# Mutating a nanobody against a dinitrogenase cofactor biosynthesis protein

The surface this nanobody covered was a patch of helices, loops and a little strand, where an acidic stretch and a basic helix flanked nonpolar side chains. It belonged to a bacterial dinitrogenase iron-molybdenum cofactor biosynthesis domain-containing protein. All structures and binding effects here were model predictions, and experiments might show otherwise.

Target sequence: MKFAFLILGDFNEKTDRALIHGGSAQIIGVADMEEAVHVAKELCTKGIGCIELCGAFGEKGARRIIEATGNTIPIGYITHLAEQDGVYKAAFSN

Starting nanobody: DVQLQASGGGSVQAGGSLRLSCVASQNISDILDMGWYRQVPGSQRERVALIMDGVAFYAGSVEGRFTISRDNAKNSIYLQMNNLKPEDSAVYYCRADLRVVYWGQGTQVTVSS

Computed backbone of the complex, before any changes:
């Protein structure tokens, strides 16, 4: 199974890519949901088996990616334990 | 169609502050991402800040000086710009993704040394 992990941030999806294990897994940085949707569709045309999304996507972002990929492959997003809420907020509130 | 109205630009001395506002014509609670971009004549628009459900991302050149915020009750996003520098001078545009990307008209920011 081929995996892709999408991370959201100050990235460029054309250059911020890394492959491991001969392309069985890859990490792609995207700048916004428009790039994320474009990348997700591209991955599907290339036979991706699963897309994992960083926590910044949230439920709404994941639903958008599920829709963009036709709800035909696993789409997950990272969550954290509730006791980590303060730690996450402090880290991402800069 | 969503209309985005940006305001709050103006002229300021280096080291000063400005607050940009962008008001959407309809409810923004379902918008996945919104952001601020800027453009200097002869250059491409560059992303300044993006906000997504309370998580914000910034270009390296503005990190620590600019703060993006979102107020769903007012259908608005804001950009608080502190410690402004001459290189921050540009037309600032707000952007929203509601399955289709919408752009506001720009607001000019001019920072003099």
């Amino acid at each position: 199974m081929k995996f892709a992990f999408l991370i959201l941030g100050d990235f460029n999806e054309k250059t911020d890519r890394a492959l491991i294990h001969g392309g069985s897994a890859q990490i792609i940085g995207v700048a916004d949901m428009e790039e994320a949707v474009h990348v997700a569709k591209e991955l599907c045309t290339k036979g991706i088996g699963c897309i994992e999304l960083c926590g910044a996507f949230g439920e709404k972002g994941a639903r958008r990616i599920i829709e963009a990929t036709g709800n035909t492959i696993p789409i997950g997003y990272i969550t954290h334990l509730a006791e980590q809420d303060g730690v996450y907020k402090a880290a991402f509130s800069n | 169609d969503v209309q985005l109205q940006a305001s709050g630009g103006g002229s300021v001395q280096a080291g000063g502050s400005l607050r940009l506002s962008c008001v959407a014509s309809q409810n923004i609670s379902d918008i996945l991402d919104m952001g601020w971009y800027r453009q200097v004549p002869g250059s491409q628009r560059e992303r300044v800040a993006l906000i997504m459900d309370g998580v914000a991302f910034y270009a390296g050149s503005v990190e620590g000086r600019f703060t993006i915020s979102r107020d769903n009750a007012k259908n608005s996003i804001y950009l608080q710009m502190n410690n402004l520098k001459p290189e921050d001078s540009a037309v600032y545009y707000c952007r929203a993704d509601l399955r289709v990307v919408y752009w506001g008209q720009g607001t000019q920011v001019t920072v003099s040394s």

Numbering ran sequentially along each chain, without an antibody scheme. Residues belong to the nanobody unless marked as the target's. Each round mutated the incumbent, the best design so far, and was judged against it.

## Round 1: p.Leu32Ile and p.Val55Leu

These mutations were predicted to weaken binding. In CDR1, Leu32 had rested against target Met33, Lys60, Gly61 and Arg64, whereas isoleucine reached only Met33 and Arg64. In CDR2, Leu55 kept valine's contact with target Phe92 and added target Ala56, which Met52 lost. Isoleucine's earlier branching may have fitted poorly, though neither mutation was tested alone.

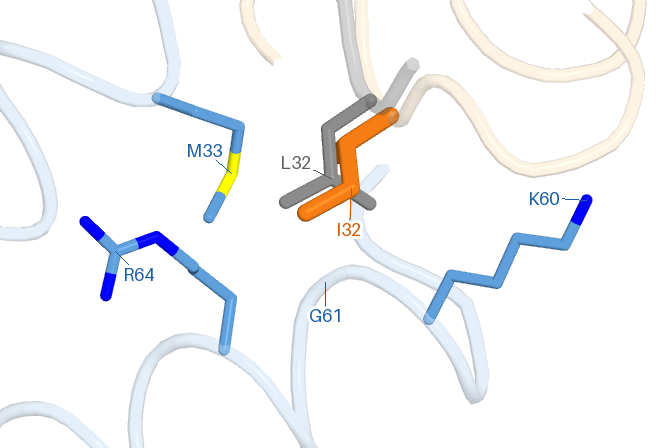
p.Leu32Ile, with the old side chain gray, the new one orange, and target Met33, Lys60, Gly61 and Arg64 blue. Only one of the repeated predictions is pictured each time, with dashes for its possible hydrogen bonds; the text goes by what most predictions agree on, which may be fewer bonds.

## Round 2: p.Phe57His and p.Arg99Glu

This variant's affinity was estimated to be far below the incumbent's, and it could not be placed reliably. Phe57 in CDR2 had covered target Leu8, Gly9 and Ala56, a patch that polar histidine might suit less. In CDR3, glutamate reversed the charge that had paired Arg99 with target Glu67.

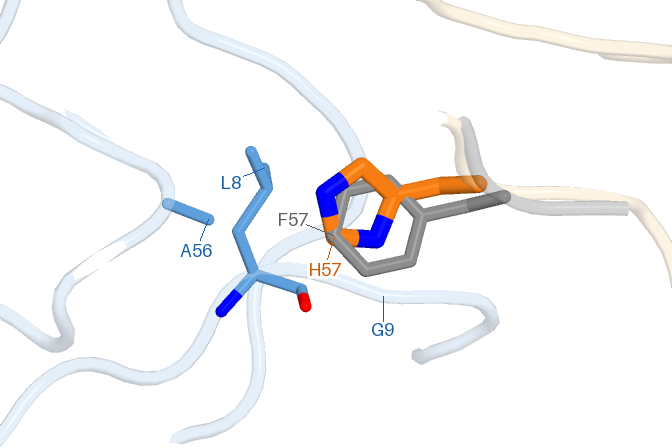
p.Phe57His beside target Leu8, Gly9 and Ala56.

## Round 3: p.Ala59Asn and p.Val101Tyr

When modeled, this pair appeared to impair binding severely, leaving the pose uncertain. Ala59 in CDR2 had only grazed target Asp10, while Val101 in CDR3 had leaned on target Glu34. Both replacements were larger and more polar, but the contacts did not explain the drop.

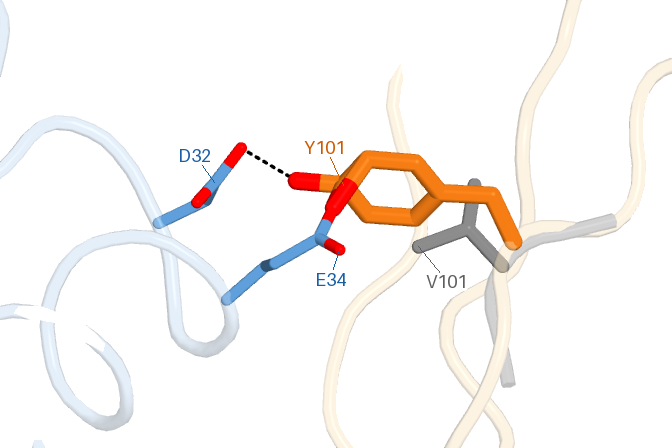
p.Val101Tyr near target Asp32 and Glu34.

## Round 4: p.Leu50Trp and p.Asp97Tyr

These mutations had little predicted effect, and the incumbent stayed. In CDR2, Trp50 traded leucine's contact with target Asp32 for packing on target Gly9 and Asp10 and a hydrogen bond to the target Ala31 backbone. In CDR3, Tyr97 lay against target Met33 and Glu34, giving up aspartate's salt bridge to target Arg64 and hydrogen bond to the Glu34 backbone. Gains and losses may have canceled.

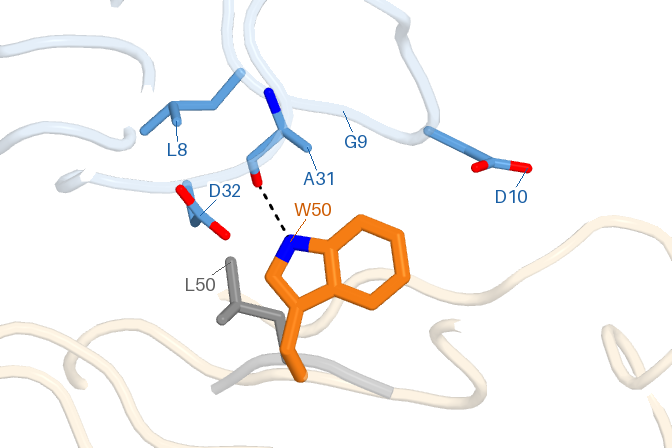
p.Leu50Trp among target Leu8, Gly9, Asp10, Ala31 and Asp32.

## Round 5: p.Ser29Trp and p.Arg95His

Estimated affinity fell far below the incumbent's, with no dependable pose. Ser29 in CDR1 had bonded to target Lys60 through its backbone. Arg95 in CDR3 had formed salt bridges with target Asp32 and Glu34, which a shorter, mostly neutral histidine would struggle to replace. Tryptophan's bulk might also have contributed.

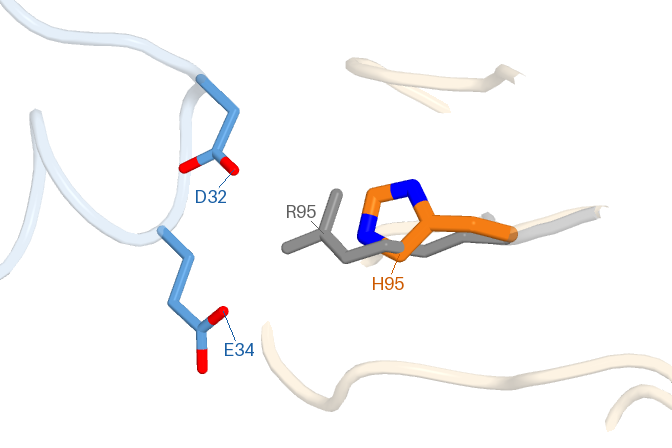
p.Arg95His, overlaid on the earlier pose, with target Asp32 and Glu34.

## Round 6: p.Asp33Asn and p.Phe57Ile

In the model, this pair appeared to harm binding greatly, and its placement was unresolved. Asp33 in CDR1 had touched target Met33 and hydrogen-bonded to its backbone, and asparagine would accept that bond less strongly. Isoleucine kept position 57 nonpolar but lacked the flat ring that had covered target Leu8 and Gly9.

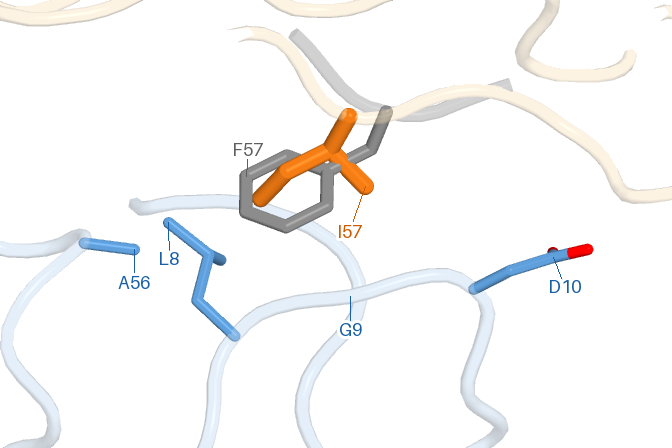
p.Phe57Ile near target Leu8, Gly9, Asp10 and Ala56.

## Round 7: p.Leu50Ile, p.Met52Trp, p.Phe57Glu and p.Asp97Phe

These mutations were predicted to weaken binding sharply, and no credible pose emerged. Flexible Met52 in CDR2 had nestled among target Leu8, Met33, Ala56 and Phe57, where rigid tryptophan might not fit. Glu57 brought charge to a nonpolar patch, Phe97 removed a salt-bridging group, and Ile50 reshaped the side chain facing target Asp32. No single cause could be separated.

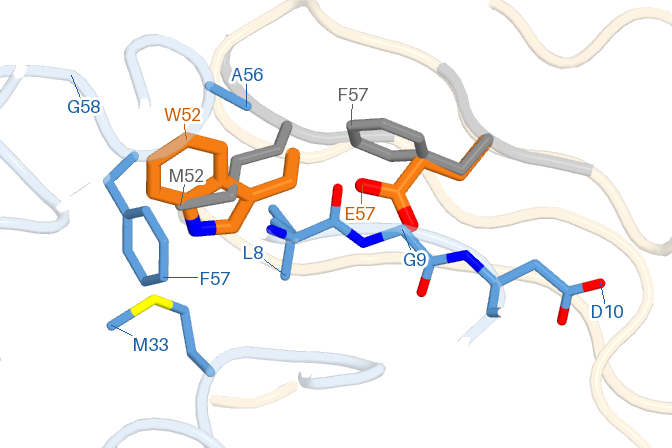
p.Met52Trp and p.Phe57Glu, overlaid on the earlier pose, with target Leu8, Met33, Ala56 and Phe57.

## Round 8: p.Tyr58Phe and p.Val101Ala

The variant's estimated affinity was lower than the incumbent's, and its pose was doubtful. Tyr58 in CDR2, which had scarcely reached target Asp10, lost its hydroxyl. Alanine shortened the side chain that had met target Glu34. Such modest contacts offered little explanation.

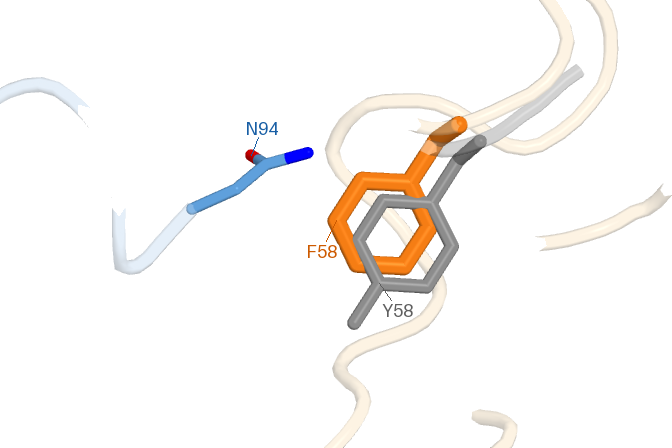
p.Tyr58Phe beside target Asn94.

## Round 9: p.Ser29Asp, p.Phe57Trp, p.Arg99Asn and p.Val101Arg

Modeled together, these appeared to impair binding. Asp29 kept the backbone bond to target Lys60, Trp57 exchanged contact with target Ala56 for a hydrogen bond to the target Ala31 backbone, and Arg101 gained salt bridges to target Asp32 and Glu34. However, Asn99 held no lasting contact, framework Tyr37 lost its bond to target Asp32, and Met52 left target Leu8 and Ala56. Those losses plausibly outweighed the gains.

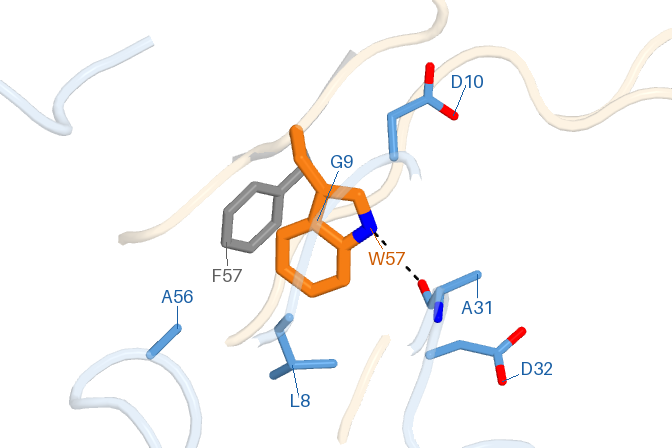
p.Phe57Trp with target Leu8, Gly9, Ala31 and Ala56.

## Round 10: p.Ser29Gly, p.Leu32Asp, p.Leu50Phe and p.Asp97Glu

This set was predicted to weaken binding greatly, with no trustworthy placement, so the starting design remained the incumbent. Asp32 put a charge where leucine had packed against target Met33, a likely cost. Added flexibility at 29, bulk at 50 and a longer acid at 97 might also have disturbed the fit.

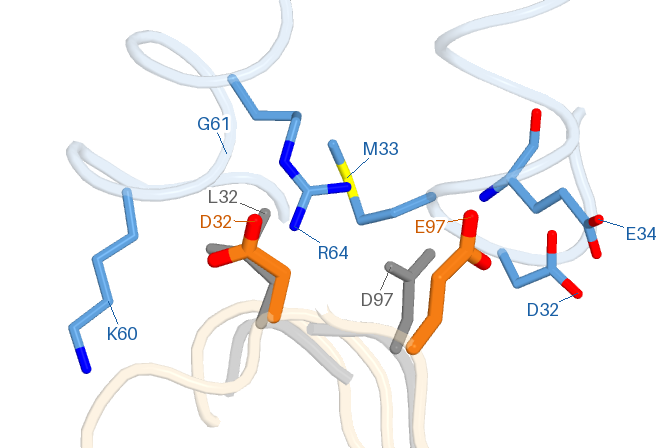
p.Asp97Glu and p.Leu32Asp, overlaid on the earlier pose, with target Met33, Glu34, Lys60 and Arg64.

## Round 11: p.Val55Phe and p.Arg99Tyr

Affinity was estimated to exceed the incumbent's, and both mutations were kept. Where valine had touched only target Phe92, Phe55 also covered target Gly55 and Ala56. Tyr99 gave up the salt bridge to target Glu67 but still lay against target Arg64, now without like-charge repulsion. Broader packing, relieved repulsion or both could have helped.

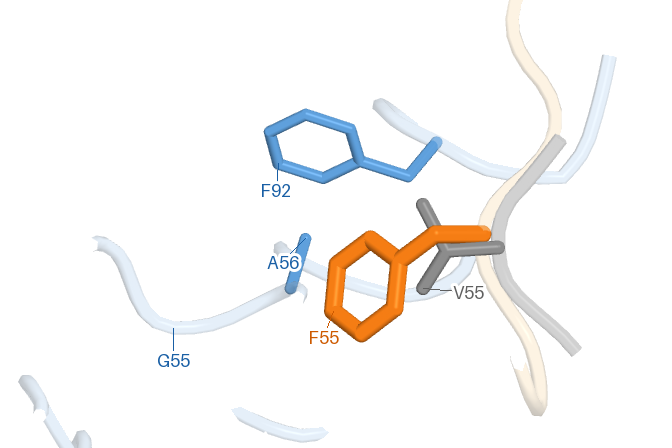
p.Val55Phe against target Gly55, Ala56 and Phe92.

## Round 12: p.Met52Ser and p.Tyr58Lys

The modeled pair appeared to leave binding about unchanged and was not adopted. Ser52 swapped methionine's nonpolar packing for a hydrogen bond to the target Ala56 backbone. Lys58 hydrogen-bonded to target Asn94, which tyrosine had rested against, while Asp53 lost its salt bridge to target Lys60. Polar gains seemed to offset the losses.

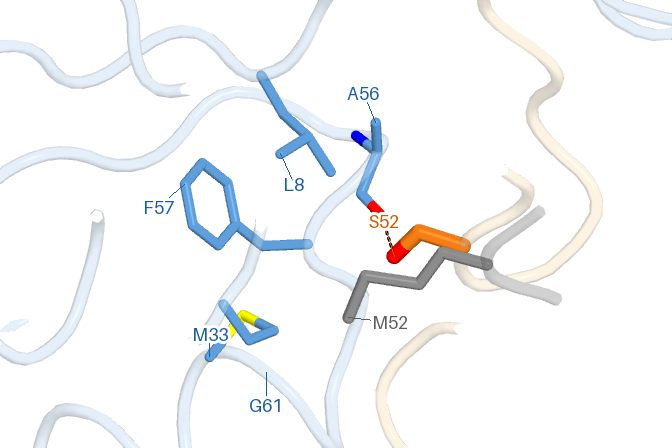
p.Met52Ser near target Leu8, Met33, Ala56 and Phe57.

## Round 13: p.Leu32Tyr, p.Leu50Val, p.Ala56Lys and p.Phe57Met

These mutations were predicted to weaken binding markedly. Tyr32 retained leucine's partners, and Lys56 in CDR2 reached target Asn94. But Val50 lost target Leu8 and Asp32, Met57 kept only target Gly9, and Met52 slipped off target Met33 and Phe57. Thinner packing at the center was the likeliest explanation.

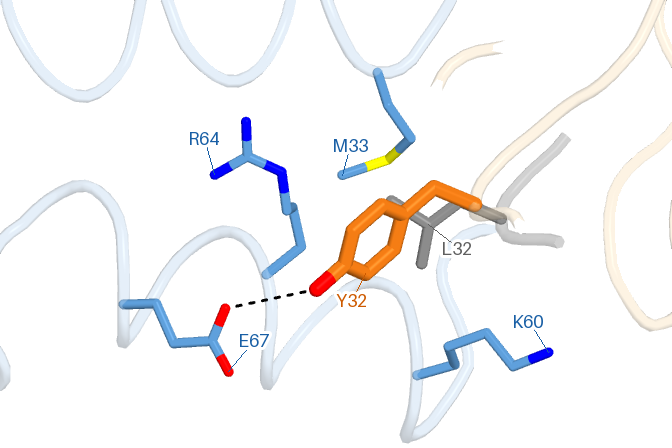
p.Leu32Tyr with target Met33, Lys60, Arg64 and Glu67.

## Round 14: p.Ser29Asp and p.Gly54Asp

This variant's estimated affinity was higher, making it the incumbent. Asp29 preserved the backbone bond to target Lys60, and Ile31 added another. In CDR2, Gly54 had merely brushed target Phe92 and Ser93, whereas the Asp54 backbone bonded to Ser93. Since the new bonds used the nanobody's backbone, the benefit may have come from loop positioning.

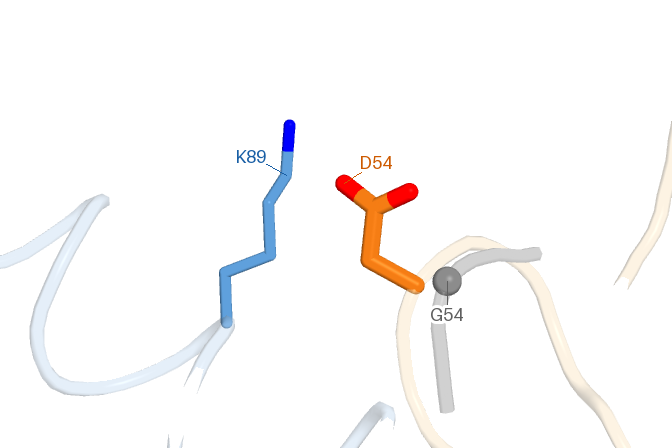
p.Gly54Asp with target Lys89.

## Round 15: p.Asp29Ser, p.Ile31Phe, p.Asp53Asn and p.Ala56Lys

In the model, these appeared to enhance binding, and all were carried forward. The restored Ser29 and new Phe31 kept CDR1's backbone bonds to target Lys60. Asn53 in CDR2 traded a salt bridge with that lysine for hydrogen bonds to the backbone of target Ala56 and Phe57, as an amide donor can. Lys56 kept the backbone pairing with target Phe92 and added packing and a hydrogen bond at target Ser93. This closer CDR2 fit perhaps outweighed Asp97's lost bond to target Glu34.

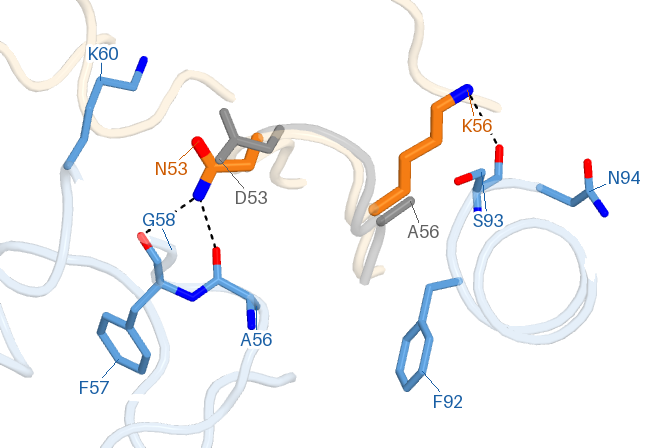
p.Asp53Asn and p.Ala56Lys with target Ala56, Phe57, Lys60, Phe92 and Ser93.

## Round 16: p.Tyr58Arg and p.Ala59Tyr

This pair was predicted to improve binding and was kept. Arg58 retained tyrosine's hydrogen bond to the target Asn94 backbone, though not its packing. Tyr59 lay against target Asp10 and Ala31 and bonded to the latter's backbone, a reach that alanine lacked. Framework Arg47 gained a salt bridge to target Asp32, while Leu50 left target Leu8 and Val101 left target Glu34. Tyrosine's reach was a plausible, unisolated cause.

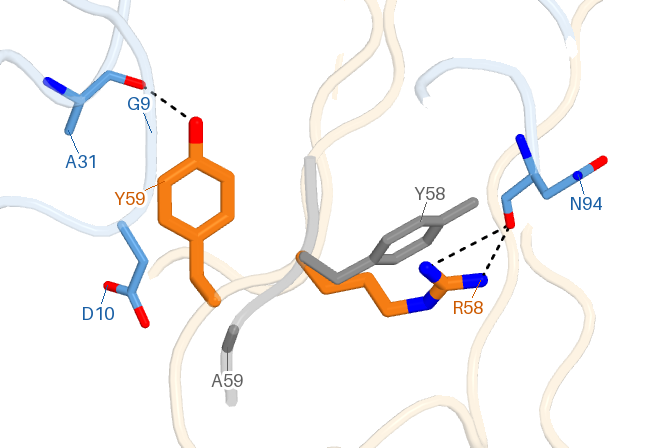
p.Ala59Tyr and p.Tyr58Arg with target Gly9, Asp10, Ala31 and Asn94.

## The resulting design and the target's preferences

The round 16 design was the best overall, with a confidently modeled interface and predicted binding far better than at the start. It carried p.Ile31Phe, p.Asp53Asn, p.Gly54Asp, p.Val55Phe, p.Ala56Lys, p.Tyr58Arg, p.Ala59Tyr and p.Arg99Tyr.

Final nanobody: DVQLQASGGGSVQAGGSLRLSCVASQNISDFLDMGWYRQVPGSQRERVALIMNDFKFRYGSVEGRFTISRDNAKNSIYLQMNNLKPEDSAVYYCRADLYVVYWGQGTQVTVSS

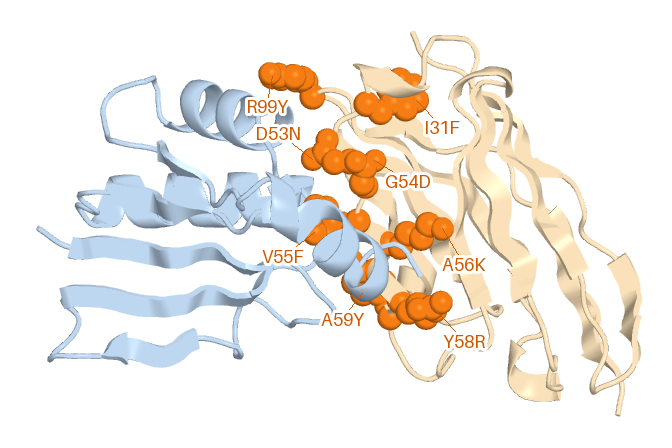
The final complex, with the target pale blue, the nanobody pale orange and side chains that differ from the start as orange spheres.

The predictions favored a nonpolar center of Leu32, Leu50, Met52, Phe55 and Phe57, spread over target Leu8, Met33, Ala56 and Phe92, although variants changing 50 or 52 sometimes broke even. Around it, they favored Arg47 and Arg95 facing the acidic stretch at target Asp32, Glu34 and Glu35, and neutral, aromatic Tyr99 against target Arg64. Asp33, Asn53, Lys56, Arg58 and Tyr59 supplied polar groups able to reach the target's backbone, while CDR1's own backbone held target Lys60.

Because mutations always came in groups, the warnings remained inferences. The predictions argued against replacing Leu32 or Phe57, since every such variant fared worse, and more tentatively against removing the charge at 33 or 95 or adding salt bridges at the expense of central packing.